The target is a DUF669 domain-containing protein from Pleomorphomonas; the sequence shown may be one domain of it.

Target sequence: MARPDRSPPADMPPGLLPKGDYQAEVVESAVVPTAAGGDEMLKLIFEVTAGAFRRRRVVERLNIVNANAIAQRIAQERLGRLCAAAGLAGIADSRELHGIAVTIRVDIRPGSGDYGDQTVIKDYRPPAARPLPPPRQAAGRRPWDP

Starting binder: QLAYYEQMSDKEMRELKEEMKRLARKYLGITAAEFDRYVDQFFADIRRAGYDGEWDDLVNAFLGFVDERLKAQ

The predicted pose of the binder on its target:
Amino acid sequence: MARPDRSPPADMPPGLLPKGDYQAEVVESAVVPTAAGGDEMLKLIFEVTAGAFRRRRVVERLNIVNANAIAQRIAQERLGRLCAAAGLAGIADSRELHGIAVTIRVDIRPGSGDYGDQTVIKDYRPPAARPLPPPRQAAGRRPWDP
Amino acid sequence: QLAYYEQMSDKEMRELKEEMKRLARKYLGITAAEFDRYVDQFFADIRRAGYDGEWDDLVNAFLGFVDERLKAQ
Repeated sequence: MARPDRSPPADMPPGLLPKGDYQAEVVESAVVPTAAGGDEMLKLIFEVTAGAFRRRRVVERLNIVNANAIAQRIAQERLGRLCAAAGLAGIADSRELHGIAVTIRVDIRPGSGDYGDQTVIKDYRPPAARPLPPPRQAAGRRPWDP
Repeated sequence: QLAYYEQMSDKEMRELKEEMKRLARKYLGITAAEFDRYVDQFFADIRRAGYDGEWDDLVNAFLGFVDERLKAQ
């Protein structure tokens, strides 16, 4: 097995995002090579857009080009779920995801050695629907008002 | 000198193995008993090799390890 040459992400947010579901959008993306050469990773930075943790950032890394066929398949399926959550059939450029609201489900992965705990994304869903206005009640309301 | 996995607490190792199990069962269709055998073999192999991959690398390496052995059956 090859040893990956990876350091902690320099752009990791200083605070952790507690386990839960959050409204978020991609604010930055890049395709980066891995240490193995020929392999490529899609790095996505999500920013929480609502609630008490607004502006907290989470990094997703997807092995979209990888000699390990199972790893590549998993990454491509996760990207597909993200695209579906964003209302897209797919993407040709990661910038197509920027600014599109999605729900991210996160958890905390424990740290090891020189690395601290990290927020990781477990799943993607469409954004929360806005509540519909209550239906207007024609009969039961009117006799009492005015 | 210690590899990433050697620095994990028991809790962290349990969480890693649960993720490995979920993915191997979902994508490779193995049973829990098969997982137990494969995970022991995998860690023995990476200890001999001196593998120093981090969390996601460990998960992906394990899935590749199992996939190769399933194809050899």

No laboratory measurements stand behind what follows: the structures and the binding outcomes alike are computed predictions.

Relative to the baseline, here the starting binder, would glutamate 19 to arginine plus tyrosine 27 to histidine be expected to raise or lower binding to the target?

Prediction: lower it, most likely. Both residues sit on the binder's first helix. In the baseline, Tyr27 lies against the target's Arg73, Ile74 and Glu77 and hydrogen-bonds to Glu77, while Glu19 only grazes the target's Lys122. The variant's pose is too uncertain to read new contacts. Histidine's smaller, more polar ring may fill Tyr27's place less well, though the arginine could share the blame. The baseline stays as it was.

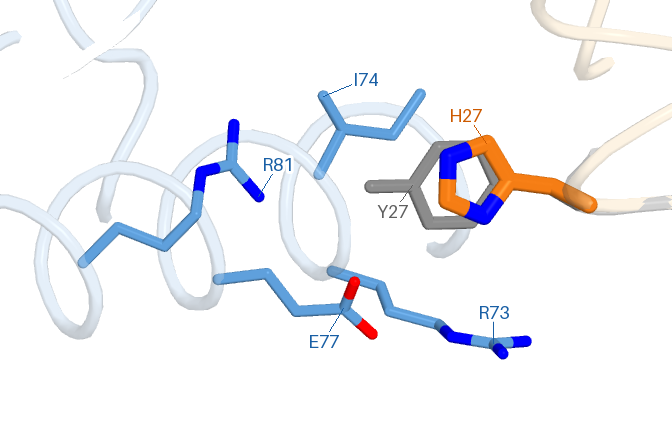
Close-up of tyrosine 27 to histidine on the earlier design's pose, with the old side chain in gray, the new one in orange and the target's Arg73, Ile74, Glu77 and Arg81 in blue. Dashes in these pictures mark polar contacts in a single prediction; the text goes by what most predictions agree on, which may be fewer bonds.

Quick sanity check on alanine 49 to arginine, aspartate 57 to asparagine and asparagine 60 to aspartate: gain, loss or wash?

Prediction: a gain. Residue 60, on the binder's third helix, keeps its backbone hydrogen bond to the target's Asn68 and its packing on Ala71. As aspartate, it also hydrogen-bonds to the target's Asn63. That extra bond is a plausible contributor, but residues 49 and 57 touch nothing steadily before or after, and the three changes are not separated. All three carry forward into the new baseline.

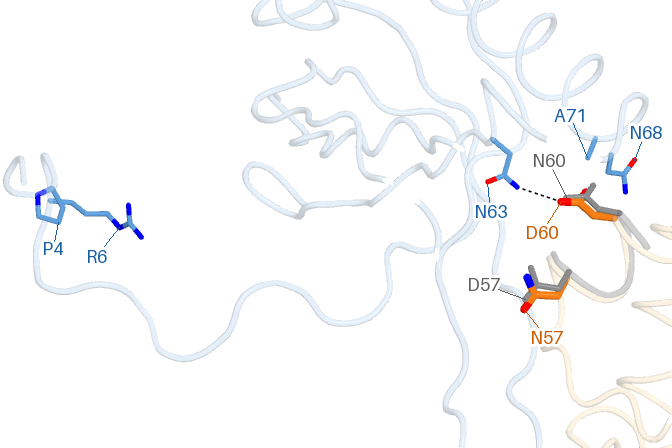
Close-up of asparagine 60 to aspartate and aspartate 57 to asparagine, with the target's Pro4, Arg6, Asn63, Asn68 and Ala71.

Is the variant with tyrosine 4 to arginine and aspartate 56 to tyrosine an improvement over the baseline for binding the target?

Prediction: no, it's a large step backward. Tyr4, in the binder's N-terminal loop, rests on the target's Ser112 and Tyr115. Asp56, at the third helix, forms a salt bridge with the target's Arg109. The variant has no dependable pose. Tyrosine cannot supply the negative charge that pairs with Arg109, which probably hurts; how much the arginine adds is unknown. The baseline is unchanged.

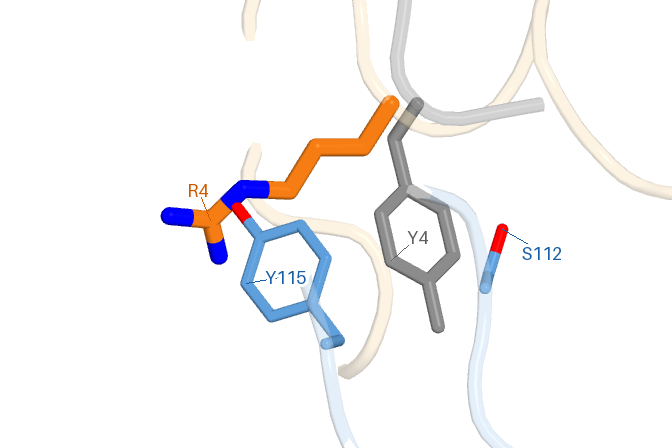
Close-up of tyrosine 4 to arginine on the earlier design's pose, with the target's Ser112 and Tyr115.

How would tyrosine 27 to glutamate together with tryptophan 55 to arginine change the interaction with the target?

Prediction: it would weaken it greatly. Before the change, Tyr27 packs on the target's Ile74 and Glu77 and hydrogen-bonds to Glu77, and Trp55, on the third helix, covers the target's Arg109. Both replacements likely meet like charge, glutamate beside Glu77 and arginine beside Arg109. The model cannot place the variant reliably, so this remains an inference, and the baseline holds.

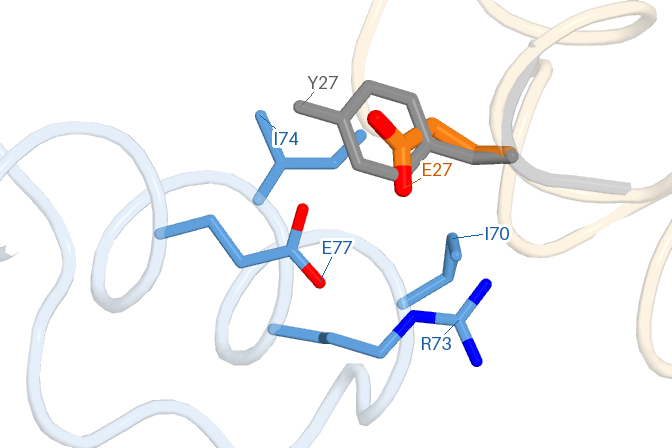
Close-up of tyrosine 27 to glutamate on the earlier design's pose, with the target's Ile70, Arg73, Ile74 and Glu77.

Relative to the baseline, would tyrosine 27 to glutamate plus aspartate 67 to phenylalanine be expected to raise or lower binding?

Prediction: lower it, most likely, and by a lot. The first substitution again sets a negative charge near the target's Glu77 and gives up an aromatic ring. Asp67, late in the third helix, touches the target's Ile70. Phenylalanine might look like a natural partner for isoleucine, yet it brings no visible rescue. With no trustworthy pose, its own effect cannot be judged. Nothing is carried forward.

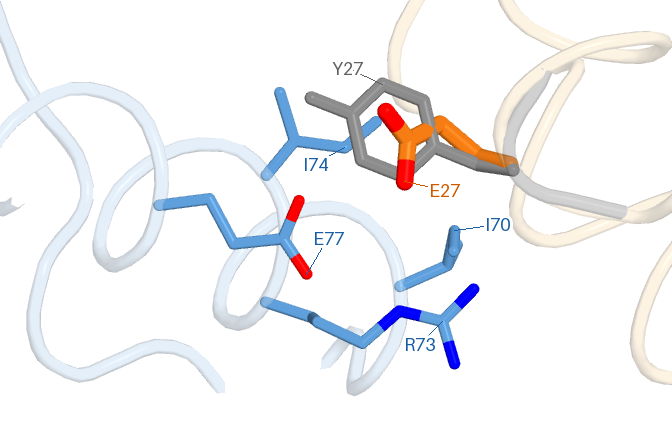
Close-up of tyrosine 27 to glutamate, this time from the trial that pairs it with aspartate 67 to phenylalanine, with the target's Ile70, Arg73, Ile74 and Glu77.

Quick sanity check on tryptophan 55 to phenylalanine with glycine 64 to asparagine: gain, loss or wash?

Prediction: a wash. Phe55 still lies on the target's Arg109, as Trp55 does. On the same helix, residue 64 goes from grazing the target's Asn68 to packing on it, and the binder's Lys11 picks up contact with the target's Pro110. These additions bring no predicted benefit. A likely reading is that an aromatic ring is what matters at position 55, with some freedom in its size. The baseline is kept.

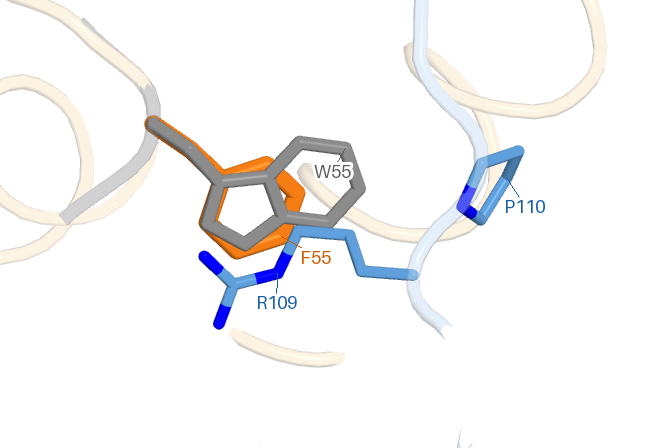
Close-up of tryptophan 55 to phenylalanine, with the target's Arg109 and Pro110.

Is the variant with glutamate 15 to lysine and leucine 28 to methionine an improvement over the baseline?

Prediction: no, it's a step backward. Both positions are on the first helix. Met28 still packs on the target's Ile70, just as Leu28 does, while residue 15 loses a marginal touch on the target's Pro110. These small differences don't fully explain the drop. Methionine's more flexible chain may be a poorer filler than leucine, but the trial cannot separate it from the lysine. The baseline stands.

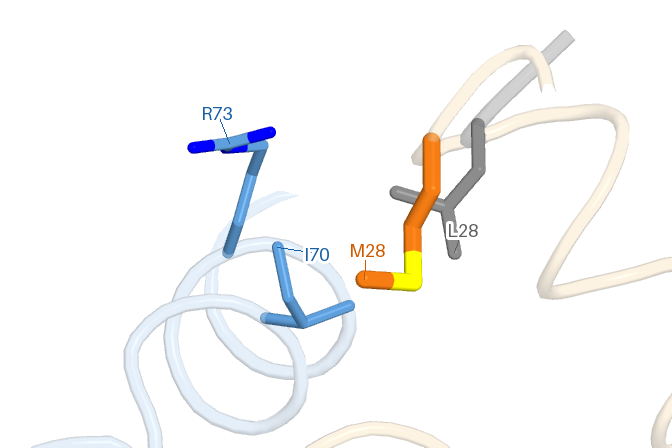
Close-up of leucine 28 to methionine, with the target's Ile70 and Arg73.

How would glutamine 7 to asparagine and aspartate 67 to threonine change the interaction with the target?

Prediction: it would weaken it greatly. Gln7, in the N-terminal loop, packs on the target's Gly113, and Asp67 touches the target's Ile70. Asparagine has the same amide group on a shorter side chain, so it may reach Gly113 less well. The variant's placement is unreliable, and the threonine may matter as much. The baseline does not move.

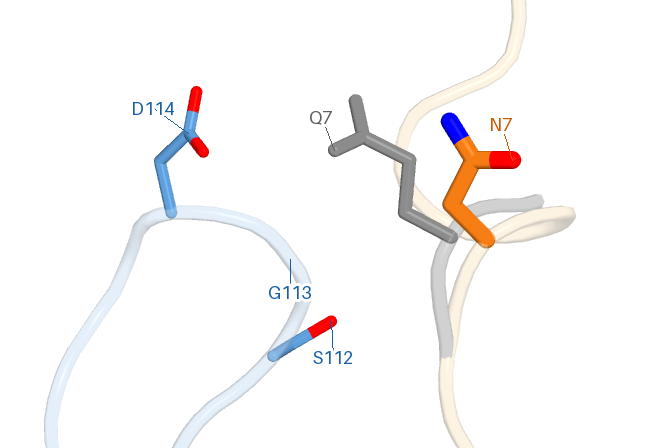
Close-up of glutamine 7 to asparagine on the earlier design's pose, with the target's Ser112, Gly113 and Asp114.

Relative to the baseline, would leucine 28 to methionine plus leucine 63 to tyrosine be expected to raise or lower binding?

Prediction: lower it, most likely, by a wide margin. Leu28 on the first helix and Leu63 on the third both pack on the target's Ile70, forming a greasy contact from two sides. Tyrosine is bulkier than leucine and carries a polar hydroxyl, so it may not fit the same space. No pose is firm enough to confirm that, and both leucines stay in the baseline.

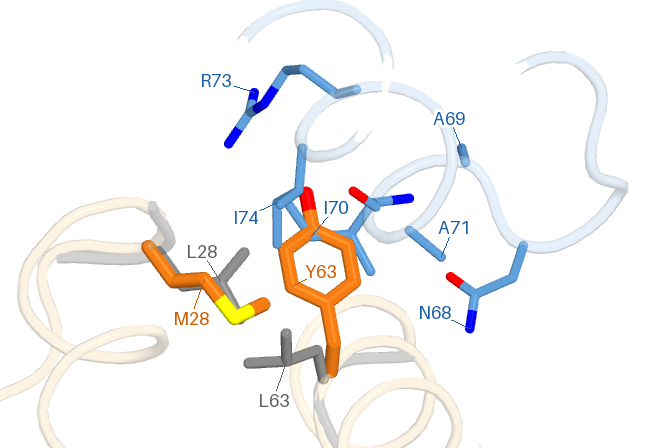
Close-up of leucine 63 to tyrosine and leucine 28 to methionine on the earlier design's pose, with the target's Asn68, Ala69, Ile70, Ala71, Arg73 and Ile74.

Quick sanity check on tyrosine 27 to glutamine with alanine 61 to threonine: gain, loss or wash?

Prediction: a loss, and a large one. Glutamine can still hydrogen-bond in principle, but it has no aromatic ring to lay against the target's Ile74 and Glu77, which is a probable weakness. Ala61, on the third helix, only brushes the target's Asn68, though a larger threonine there could also disturb the fit. The model offers no clear pose to decide between them. The baseline remains.

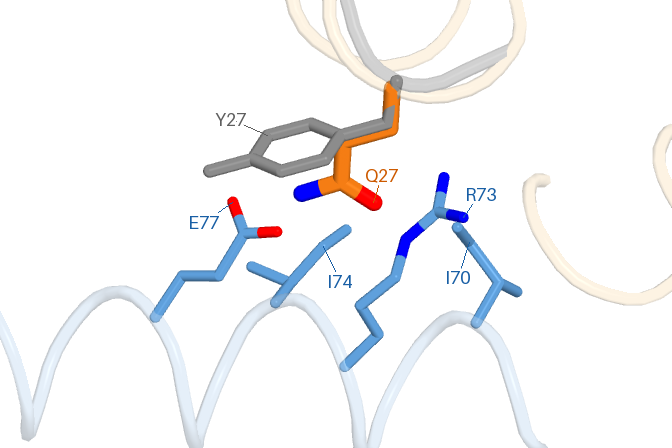
Close-up of tyrosine 27 to glutamine on the earlier design's pose, with the target's Ile70, Arg73, Ile74 and Glu77.

Is the variant with aspartate 56 to isoleucine and aspartate 67 to glycine an improvement over the baseline?

Prediction: no, it's a big step backward. Isoleucine has no charge, so the salt bridge between Asp56 and the target's Arg109 cannot form, a likely cost. Glycine also removes the side chain that touches the target's Ile70. The variant's pose is not dependable, and the two losses cannot be weighed apart. Neither substitution is kept.

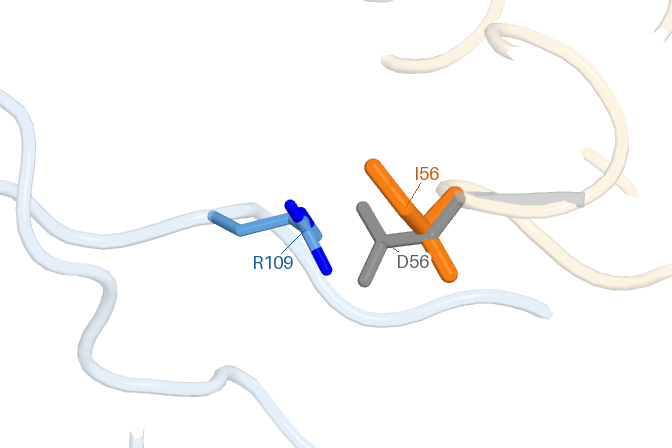
Close-up of aspartate 56 to isoleucine on the earlier design's pose, with the target's Arg109.

How would glutamate 19 to lysine and tyrosine 27 to arginine change the interaction with the target?

Prediction: it would weaken it greatly. Arginine at position 27 replaces an aromatic ring with a positive charge close to the target's Arg73, so repulsion is a reasonable suspicion, even with Glu77 nearby. Glu19 has no steady contact in this baseline, so the lysine's part is unclear. Again the variant cannot be placed with confidence, and the baseline stays.

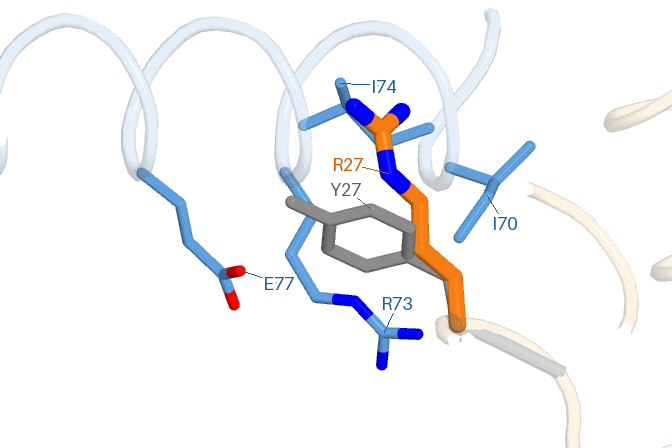
Close-up of tyrosine 27 to arginine on the earlier design's pose, with the target's Ile70, Arg73, Ile74 and Glu77.

Relative to the baseline, would glutamate 12 to asparagine plus glutamate 54 to aspartate be expected to raise or lower binding?

Prediction: raise it, most likely, and by a lot. Asn12, on the first helix, still packs on the target's Pro110. Asp54, in a loop, loses the contact and hydrogen bond that Glu54 makes with the target's Tyr115. Meanwhile, Gln7's side chain gains a hydrogen bond to the backbone of the target's Asp114. One new bond for one lost hardly accounts for so large a gain, and the credit cannot be divided. Both substitutions join the baseline.

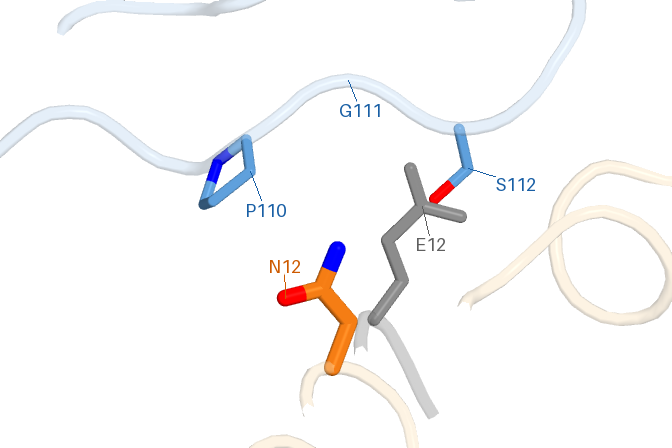
Close-up of glutamate 12 to asparagine, with the target's Pro110, Gly111 and Ser112.

Quick sanity check on aspartate 52 to glycine with leucine 63 to lysine: gain, loss or wash?

Prediction: a loss, and a large one. Leu63 packs on the target's Ile70, and lysine would put a charged group against that greasy side chain, a likely mismatch. Asp52 sits in a loop without steady target contact, so glycine's effect there, perhaps through added flexibility, is harder to guess. The pose is unresolved, and the baseline is retained.

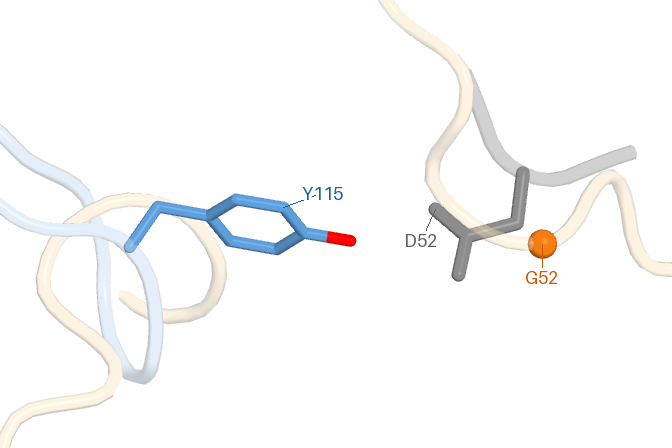
Close-up of aspartate 52 to glycine on the earlier design's pose, with the target's Tyr115.

Is the variant with glutamine 7 to glutamate and methionine 8 to proline an improvement over the baseline?

Prediction: no, it's a large step backward. The binder shifts on the target. Gln7 gives up its packing on Gly113 and its hydrogen bond to Asp114's backbone, Met8 loses its packing on Ser112, and Tyr4 leaves Tyr115. Both new residues merely graze Ser112, and Glu6's new contact with Gly113 doesn't compensate. Glutamate's negative charge near the target's Asp114 may be unfavorable, but proline's rigidity could equally disturb the loop. The baseline is untouched.

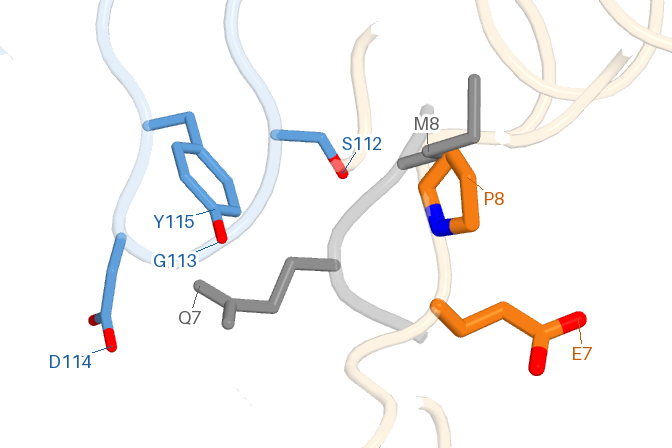
Close-up of glutamine 7 to glutamate and methionine 8 to proline, with the target's Ser112, Gly113, Asp114 and Tyr115.

How would methionine 8 to threonine together with tryptophan 55 to glutamate change the interaction with the target?

Prediction: it would weaken it greatly. Glutamate has the opposite charge to the target's Arg109, yet that brings no predicted rescue, perhaps because the broad aromatic surface of Trp55 is gone. Threonine is also smaller than the methionine that packs on the target's Ser112. Without a reliable pose, the shares stay unknown, and the baseline keeps both original residues.

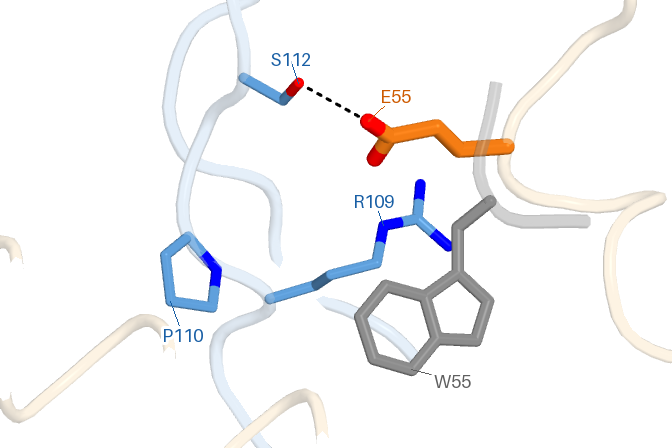
Close-up of tryptophan 55 to glutamate, with the target's Arg109, Pro110 and Ser112.

Relative to the baseline, would tyrosine 4 to tryptophan plus tyrosine 27 to phenylalanine be expected to raise or lower binding?

Prediction: lower it, most likely, by a wide margin. Phenylalanine keeps the ring at position 27 but lacks the hydroxyl, so the side-chain hydrogen bond to the target's Glu77 is no longer possible. Tryptophan is bulkier than the Tyr4 that rests on the target's Tyr115 and may crowd the loop. The variant's pose is too doubtful to say which matters more. The baseline continues.

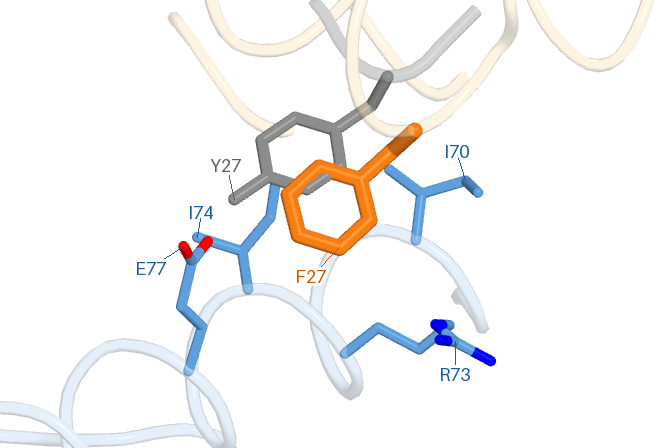
Close-up of tyrosine 27 to phenylalanine, with the target's Ile70, Arg73, Ile74 and Glu77.

Quick sanity check on lysine 11 to arginine with asparagine 12 to glycine: gain, loss or wash?

Prediction: a gain. Both residues are on the first helix, and both only graze the target's Pro110 afterward, where Asn12 had packed on it. The binder resettles: Glu15 and Trp55 now pack on Pro110, and Tyr4's backbone hydrogen-bonds to the target's Ser112, while Gln7 loses its bond to Asp114's backbone. Glycine's lack of a side chain may let its neighbors come closer, though the arginine is not ruled out. Both substitutions are carried forward.

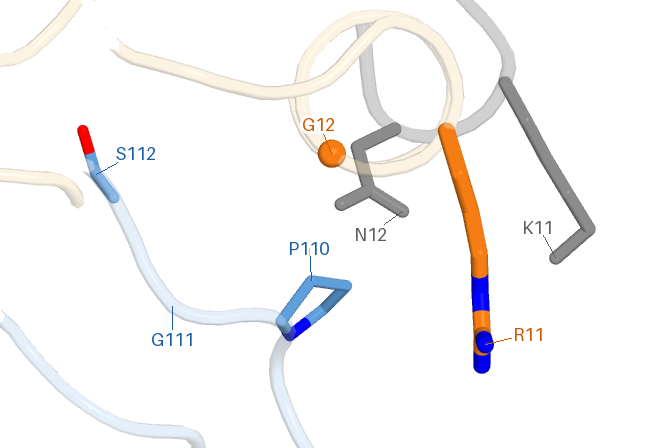
Close-up of asparagine 12 to glycine and lysine 11 to arginine, with the target's Pro110, Gly111 and Ser112.

That makes this last variant the best design overall, predicted to bind far better than the start. It differs from the starting binder at positions 11, 12, 49, 54, 57 and 60.

Best design: QLAYYEQMSDRGMRELKEEMKRLARKYLGITAAEFDRYVDQFFADIRRRGYDGDWDNLVDAFLGFVDERLKAQ

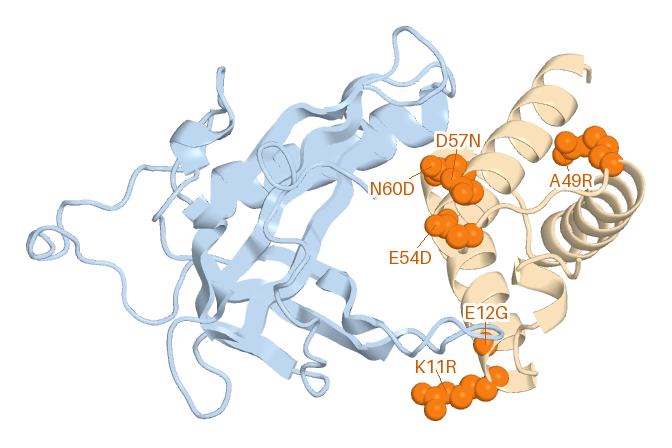
The whole final complex, with the target in pale blue, the binder in pale orange and the side chains that differ from the start as orange spheres.

What does this target want from a binder? The predictions favor a tyrosine at position 27, where an aromatic ring and a hydroxyl meet the target's Arg73, Ile74 and Glu77. Histidine, glutamate, glutamine, arginine and phenylalanine all fare worse there, though always alongside another substitution. They also favor leucines at 28 and 63 against Ile70, an aromatic residue at 55 over Arg109 and Pro110, and an acid at 56 to pair with Arg109. Phenylalanine at 55 looks about as good as tryptophan.

In the N-terminal loop, Tyr4, Gln7 and Met8 suit the stretch from Ser112 to Tyr115, and every variant that alters them is predicted far worse. Asp60 adds a bond to Asn63. Near Pro110, a small, uncharged residue at position 12 appears in both later gains, but never alone. Asp67 is best left in place: phenylalanine, threonine and glycine all sit in much weaker variants, for reasons the contacts don't make clear.

What to avoid, on these predictions, is charge against Ile70, loss of the ring at 27 or 55, added positive charge near Arg73 or Arg109, and a reshaped N-terminal loop. Because the substitutions came in groups, each of these lessons is a strong hint rather than an isolated effect.